# Substitutions in a nanobody against an Actinomycetota protein

The target was an unannotated protein from Actinomycetota, or possibly one domain of it.

Target sequence: MPSTGDLFIDDISLRDLSHRDRACWIAYVAQDPVMPAGMRVFDYVLLGRTAHLKLLATESPRDLEIAHYVISELDLTEFIDRDVATLSGGERQRVAIARALTQASPIVLLDEPTTALDVGYQQEVLELIDRLRKELKIAVISTMHDLTVSGLYPDSLLLLANGEVVESGTASQVLTAENIAKHYGANVRIIADVSGPIVIPEKNSN

Starting nanobody: QVQLQESGGGLVQPGGSLRLSCAASGTTLKLRAMGWYRQAPGKERELVASIQAFDDTIYAESVEGRFTISRDNVKNTLYLQMNSLKPEDTAMYYCRDILLGSWGQGTQVTVSS

Predicted starting complex, target first:
Amino acid sequence: MPSTGDLFIDDISLRDLSHRDRACWIAYVAQDPVMPAGMRVFDYVLLGRTAHLKLLATESPRDLEIAHYVISELDLTEFIDRDVATLSGGERQRVAIARALTQASPIVLLDEPTTALDVGYQQEVLELIDRLRKELKIAVISTMHDLTVSGLYPDSLLLLANGEVVESGTASQVLTAENIAKHYGANVRIIADVSGPIVIPEKNSN
Amino acid sequence: QVQLQESGGGLVQPGGSLRLSCAASGTTLKLRAMGWYRQAPGKERELVASIQAFDDTIYAESVEGRFTISRDNVKNTLYLQMNSLKPEDTAMYYCRDILLGSWGQGTQVTVSS
Repeated sequence: MPSTGDLFIDDISLRDLSHRDRACWIAYVAQDPVMPAGMRVFDYVLLGRTAHLKLLATESPRDLEIAHYVISELDLTEFIDRDVATLSGGERQRVAIARALTQASPIVLLDEPTTALDVGYQQEVLELIDRLRKELKIAVISTMHDLTVSGLYPDSLLLLANGEVVESGTASQVLTAENIAKHYGANVRIIADVSGPIVIPEKNSN
Repeated sequence: QVQLQESGGGLVQPGGSLRLSCAASGTTLKLRAMGWYRQAPGKERELVASIQAFDDTIYAESVEGRFTISRDNVKNTLYLQMNSLKPEDTAMYYCRDILLGSWGQGTQVTVSS
């Protein structure tokens, strides 16, 4: 929750909702999710359904079907019985996303979802998120450090400086040499491309 | 463009029932987070019920047990079954795509003796 102000979904303050009720509206995926040893992938993914359970209830057959569906969509079927603590970084990220998707919240928050991944796995995760958000009709809000990657997949960008939104719009509107110099103090060159602006740090002569 | 059309409102006695419909065109309702809202005169709108991606439902406490939200993906229509209606349920009712903020024209529900 924010330190000041309030957060609303359609005039409903998130601050006024219980933790369980908020989980029906927002799912969160941490940058480095904690995965307890001894828990199977299936059981970890099924935890996403907890927001939809009444007190002391157990998961329904429908909850199990949802978990199986999401596991299949994220190509995790062969890992279903595997201990979550044994997963690689890329596998862990896909499992964490699977848990968030089984929550079926209309909004998913991703905290730097590709930072710990090799380039190939980064691309795989981003393509998967882009496809599934369209299929599941959800909104994805993600933080990212890589300026060029930030321009490839999102419909819109927010540039943050000192905890405030300083620019917003399309990738082309936000990722400009002027904005990056003004707000981040960095010298970059922008190359226009069909897939969006490419941000290249400029190196001074040594 | 997305169009939402509410219908099924009317005048009903306390304890009666109504079924509201929201026909969608220009998009599919399948897997969308949709909601029914209401606004009584002089009050702010409020969420009455919502249906999420896998048909998980959420109800305002004031209507839980009396109202049922559902959708028919073949007819591309969202429903609100309202039973045991009370005078306090009198309001203009709207359907909405929660993420996109699209509003329909609304349908009036009046509960009076």

All structures and changes in binding described here came from computation, and none was measured.

1. R32H, in the binder's CDR1, scored below the starting design, which remained the baseline. Arginine and histidine both rested against target Lys137, while binder Leu99 shifted from target Pro106 to that lysine. Losing the nonpolar contact with the proline may have been the cost.

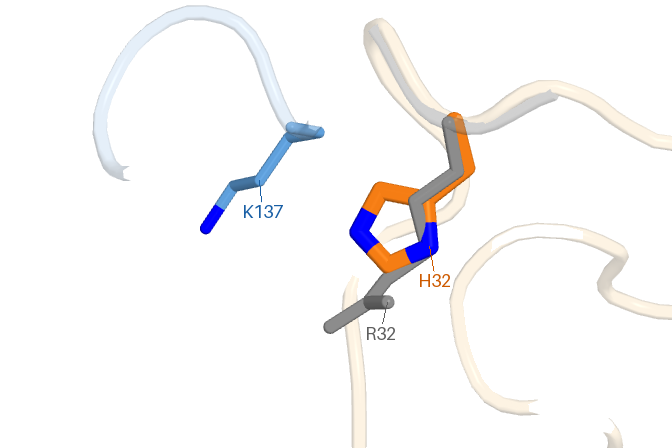
R32H beside target Lys137, with the old side chain in gray, the new one in orange and the target in blue. Dashes in these pictures mark polar contacts in a single prediction; the text counts only contacts that most of the models share.

2. D56H, in CDR2, weakened predicted binding. Binder Asp56 had formed a salt bridge with target Arg49 and touched target His52. Histidine added a hydrogen bond to His52, but this apparently did not repay the lost contact with Arg49.

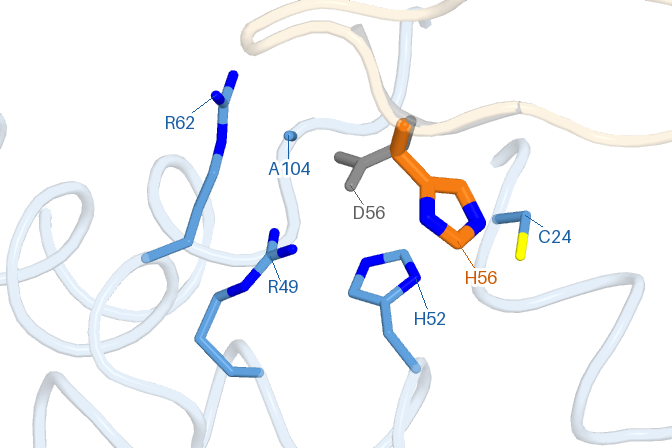
D56H among target Arg49, His52 and Arg62.

3. D56N together with R96Y, in CDR3, scored far below the baseline. Binder Asp56 and Arg96 had made salt bridges with target Arg49 and Asp10, respectively. Both replacements were neutral, but the model could not place this variant reliably, and the loss could not be pinned on either.

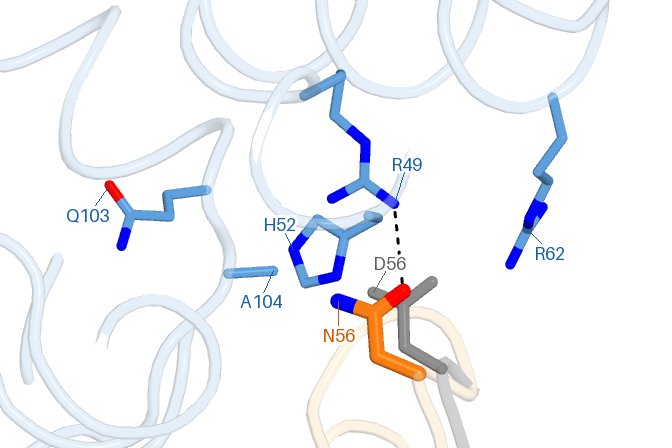
D56N near target Arg49, His52 and Gln103.

4. With D56I, predicted binding was about unchanged, and the baseline stayed. Isoleucine gave up the salt bridge but lay against target Arg49 and Ile66. A negative charge was therefore not essential here, perhaps because nonpolar packing could compensate.

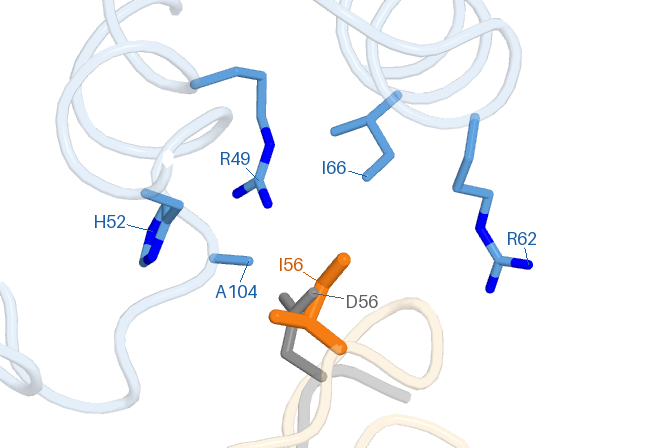
D56I with target Arg49, His52 and Ile66.

5. L31F, in CDR1, strengthened predicted binding and was carried forward. Leucine had touched target Leu136, and the larger phenylalanine reached target Tyr69 as well. Binder Phe54 also picked up target Val70, suggesting that the two rings covered this hydrophobic, helical surface more fully.

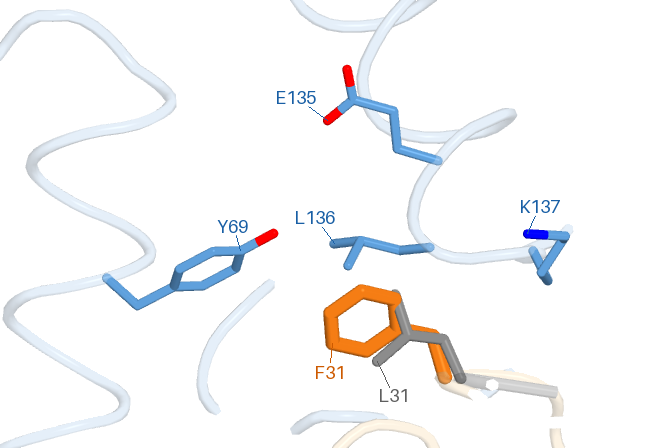
L31F beside target Tyr69 and Leu136.

6. Combining F54I and I58M in CDR2 made the nanobody much less likely to bind, by the model. Binder Phe54 had sat against target Ile66, Tyr69, Val70 and Ala104, and binder Ile58 against target Asp21, Cys24 and Trp25. No dependable complex emerged for the variant. Removing the ring was a plausible cause, though this step did not isolate it.

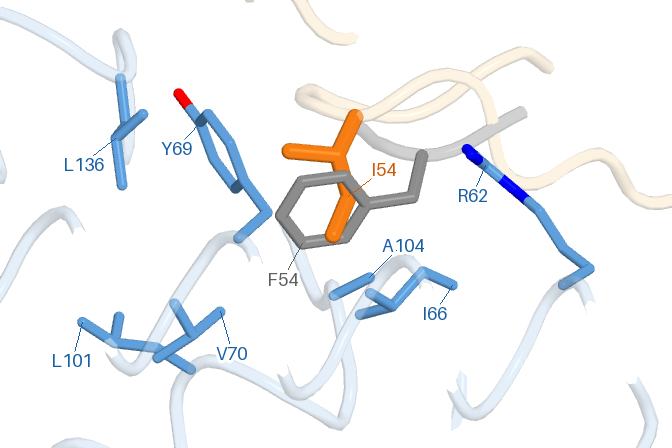
F54I among target Ile66, Tyr69, Val70 and Ala104.

7. F31I with Q52I scored far below the baseline. Binder Ile31 kept target Leu136 but traded Tyr69 for Lys137, and binder Phe54 slipped off target Val70. In CDR2, Ile52 touched target Pro106 just as glutamine had. The packing gained in step 5 was thus undone, which may have contributed, but the contacts did not explain so large a drop.

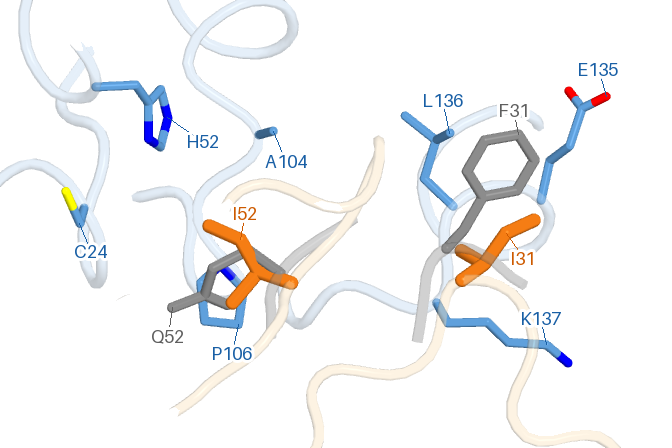
F31I and Q52I with target Pro106, Leu136 and Lys137.

8. Predicted binding was weaker with F54Y. Tyrosine held on to target Ile66 and Ala104 but lost Tyr69 and Val70. Since it differs from phenylalanine only by a hydroxyl, the extra bulk or polarity probably suited this greasy patch poorly.

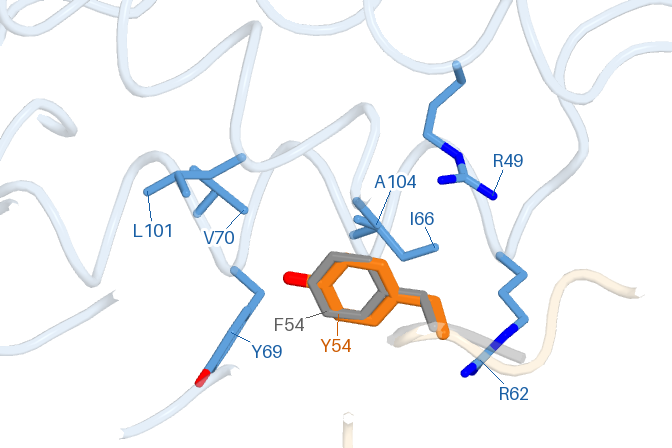
F54Y near target Ile66, Tyr69, Val70 and Ala104.

9. R32G scored level with the baseline and was not kept. Binder Arg32 had pressed against target Lys137, bringing two positive charges close. Glycine hardly reached the lysine, which instead formed hydrogen bonds with binder Thr27 and Thr28. Those bonds and the relief from repulsion may have balanced the lost packing.

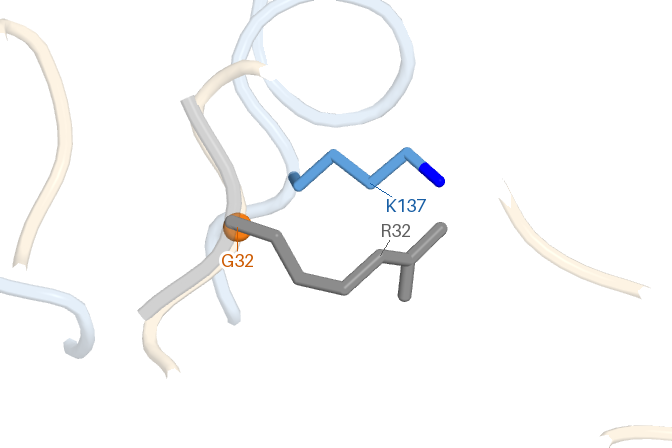
R32G next to target Lys137.

10. F54D plus D56Q weakened predicted binding sharply, and the model found no convincing arrangement for the complex. One substitution put a charge where the binder's ring had met hydrophobic side chains, and the other removed the salt bridge to target Arg49. Burying a carboxylate is costly, so F54D was the likelier culprit, although it was not tried alone.

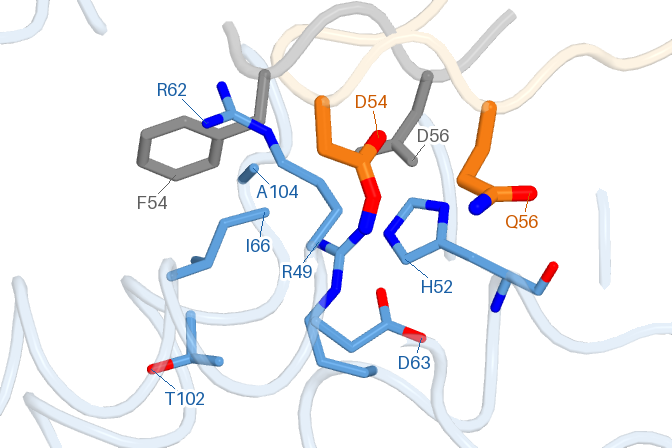
F54D and D56Q with target Arg49, His52, Ile66 and Ala104.

11. Pairing F54Y with D56S gave a design that scored below the baseline. Binder Ser56 replaced the salt bridge to target Arg49 with a hydrogen bond. Binder Tyr54 made a backbone hydrogen bond to target Arg62 and touched Ile66, Tyr69 and Ala104, but again missed Val70. The serine did not rescue the tyrosine.

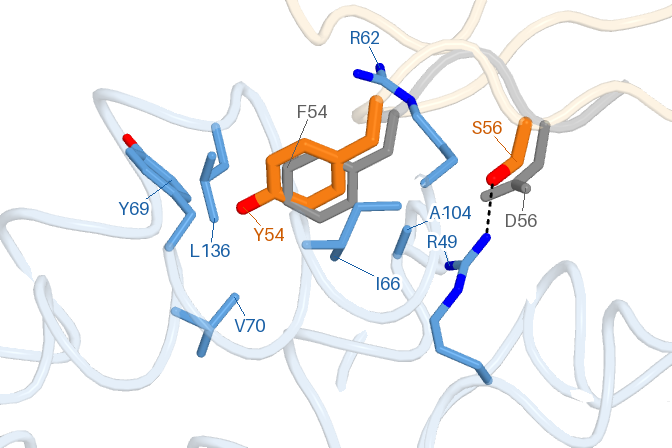
F54Y and D56S near target Arg49, Arg62, Tyr69 and Val70.

12. S50I and A53R, both in CDR2, left the nanobody about as likely to bind, by the model, and neither was retained. Binder Ile50 touched target Trp25, as serine had. Where binder Ala53 had only grazed target Ala104, arginine lay against Ala104, Leu136 and Ile138 and hydrogen-bonded to the target backbone at Leu101 and Ser105. However, binder Gln52 lost target Pro106 and binder Ile58 lost target Trp25, possibly cancelling those gains.

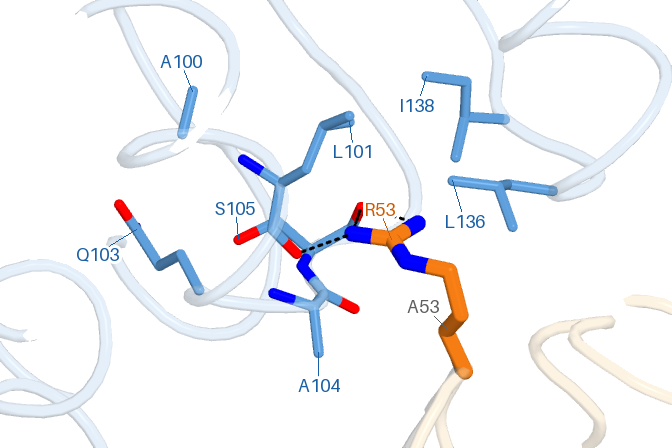
A53R among target Leu101, Ala104, Ser105, Leu136 and Ile138.

13. Q52F with I98V scored above the baseline, and both were carried forward. Binder Gln52 had touched only target Pro106, whereas phenylalanine spanned Cys24, Trp25 and Pro106. In CDR3, Val98 kept target Trp25 and added Pro106, while its neighbor Leu99 exchanged target Ala139 for Ile107. Aromatic rings pack well against tryptophan and proline, which offered one explanation, but either substitution could have supplied the gain.

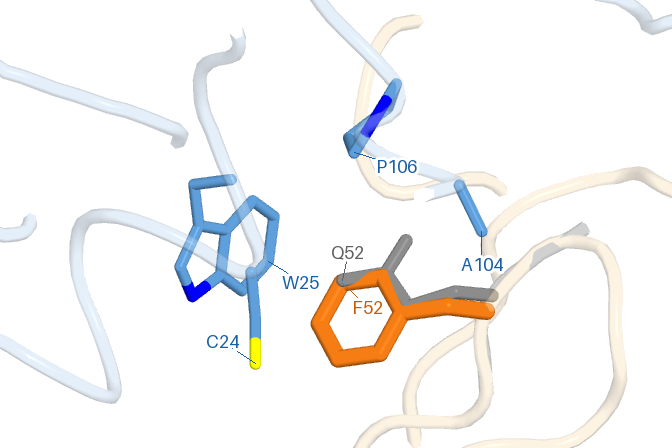
Q52F beside target Cys24, Trp25 and Pro106.

14. With F52L and F54L, predicted binding became weaker. Binder Leu52 kept target Cys24 and Pro106 but lost Trp25. Binder Leu54 kept target Ile66 and Ala104 and made a backbone hydrogen bond to Arg62, but lost Tyr69 and Val70. Hydrophobicity alone seemed insufficient, with at least one position needing the reach of a ring.

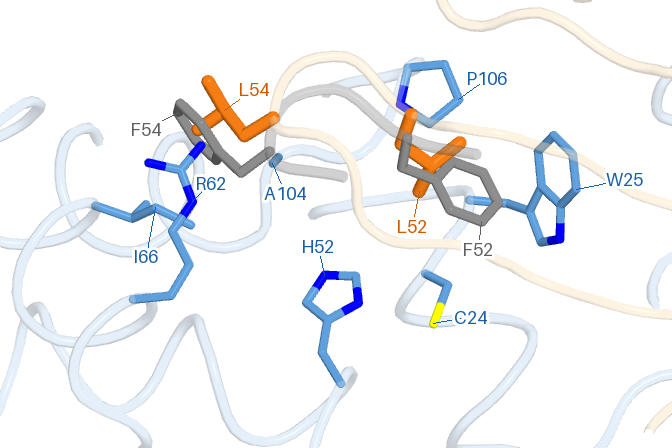
F52L and F54L with target Cys24, Trp25, Ile66 and Pro106.

15. A33S in CDR1 and I58L in CDR2 made binding more likely, by the model, and became the new baseline. Binder Ser33 touched target Pro106 and binder Leu58 touched target Asp21 and Cys24, just as their predecessors had. Binder Leu99 regained target Ala139, but the contacts otherwise left the improvement unexplained.

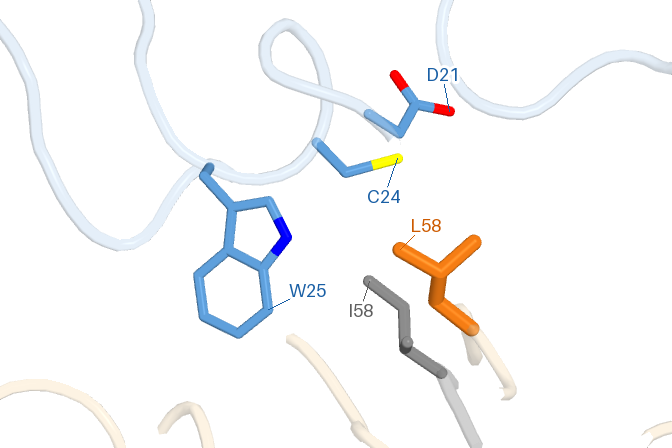
I58L near target Asp21, Cys24 and Trp25.

The best design overall came from step 15 and carried L31F, A33S, Q52F, I58L and I98V. It scored far above the starting nanobody, and its interface was predicted with confidence.

Final nanobody: QVQLQESGGGLVQPGGSLRLSCAASGTTLKFRSMGWYRQAPGKERELVASIFAFDDTLYAESVEGRFTISRDNVKNTLYLQMNSLKPEDTAMYYCRDVLLGSWGQGTQVTVSS

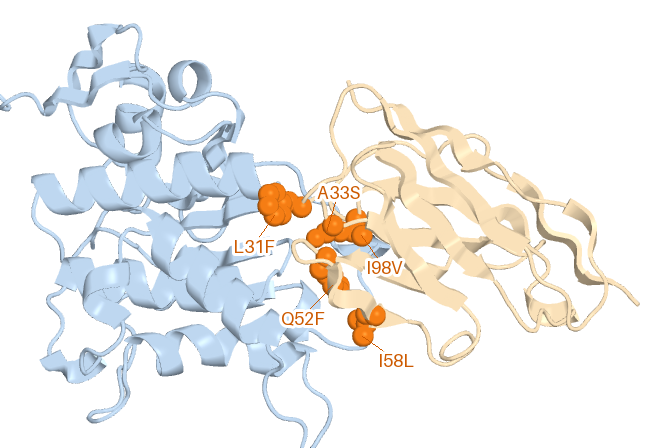
The whole final complex, with the target in pale blue, the binder in pale orange and the side chains that differ from the start as orange spheres.

Against this target, the predictions favored broad nonpolar packing built around phenylalanines. Binder Phe54 covered target Ile66, Tyr69, Val70 and Ala104, while binder Phe52 and Val98 shared target Trp25 and Pro106. Binder Phe31, the only substitution to help on its own, rested on target Leu136, though its contact with Tyr69 was absent from the final complex. Aliphatic side chains extended the surface, with binder Leu58 on target Asp21 and Cys24, and binder Leu99 on target Pro106, Ile107, Ile138 and Ala139. The small Ser33 of the binder also sat against that proline.

Acidic residues complemented the target's positive charges, binder Asp56 pairing with target Arg49 and framework Glu64 with target Lys54. Some charges were negotiable: binder position 56 tolerated isoleucine and position 32 tolerated glycine, although histidine scored below the baseline at both. Extra hydrogen bonds did not by themselves mean stronger predicted binding. Above all, the predictions favored keeping phenylalanine at binder positions 31, 52 and 54 and avoiding smaller or more polar replacements, since every variant that replaced one of these rings, alone or with another substitution, scored below its baseline.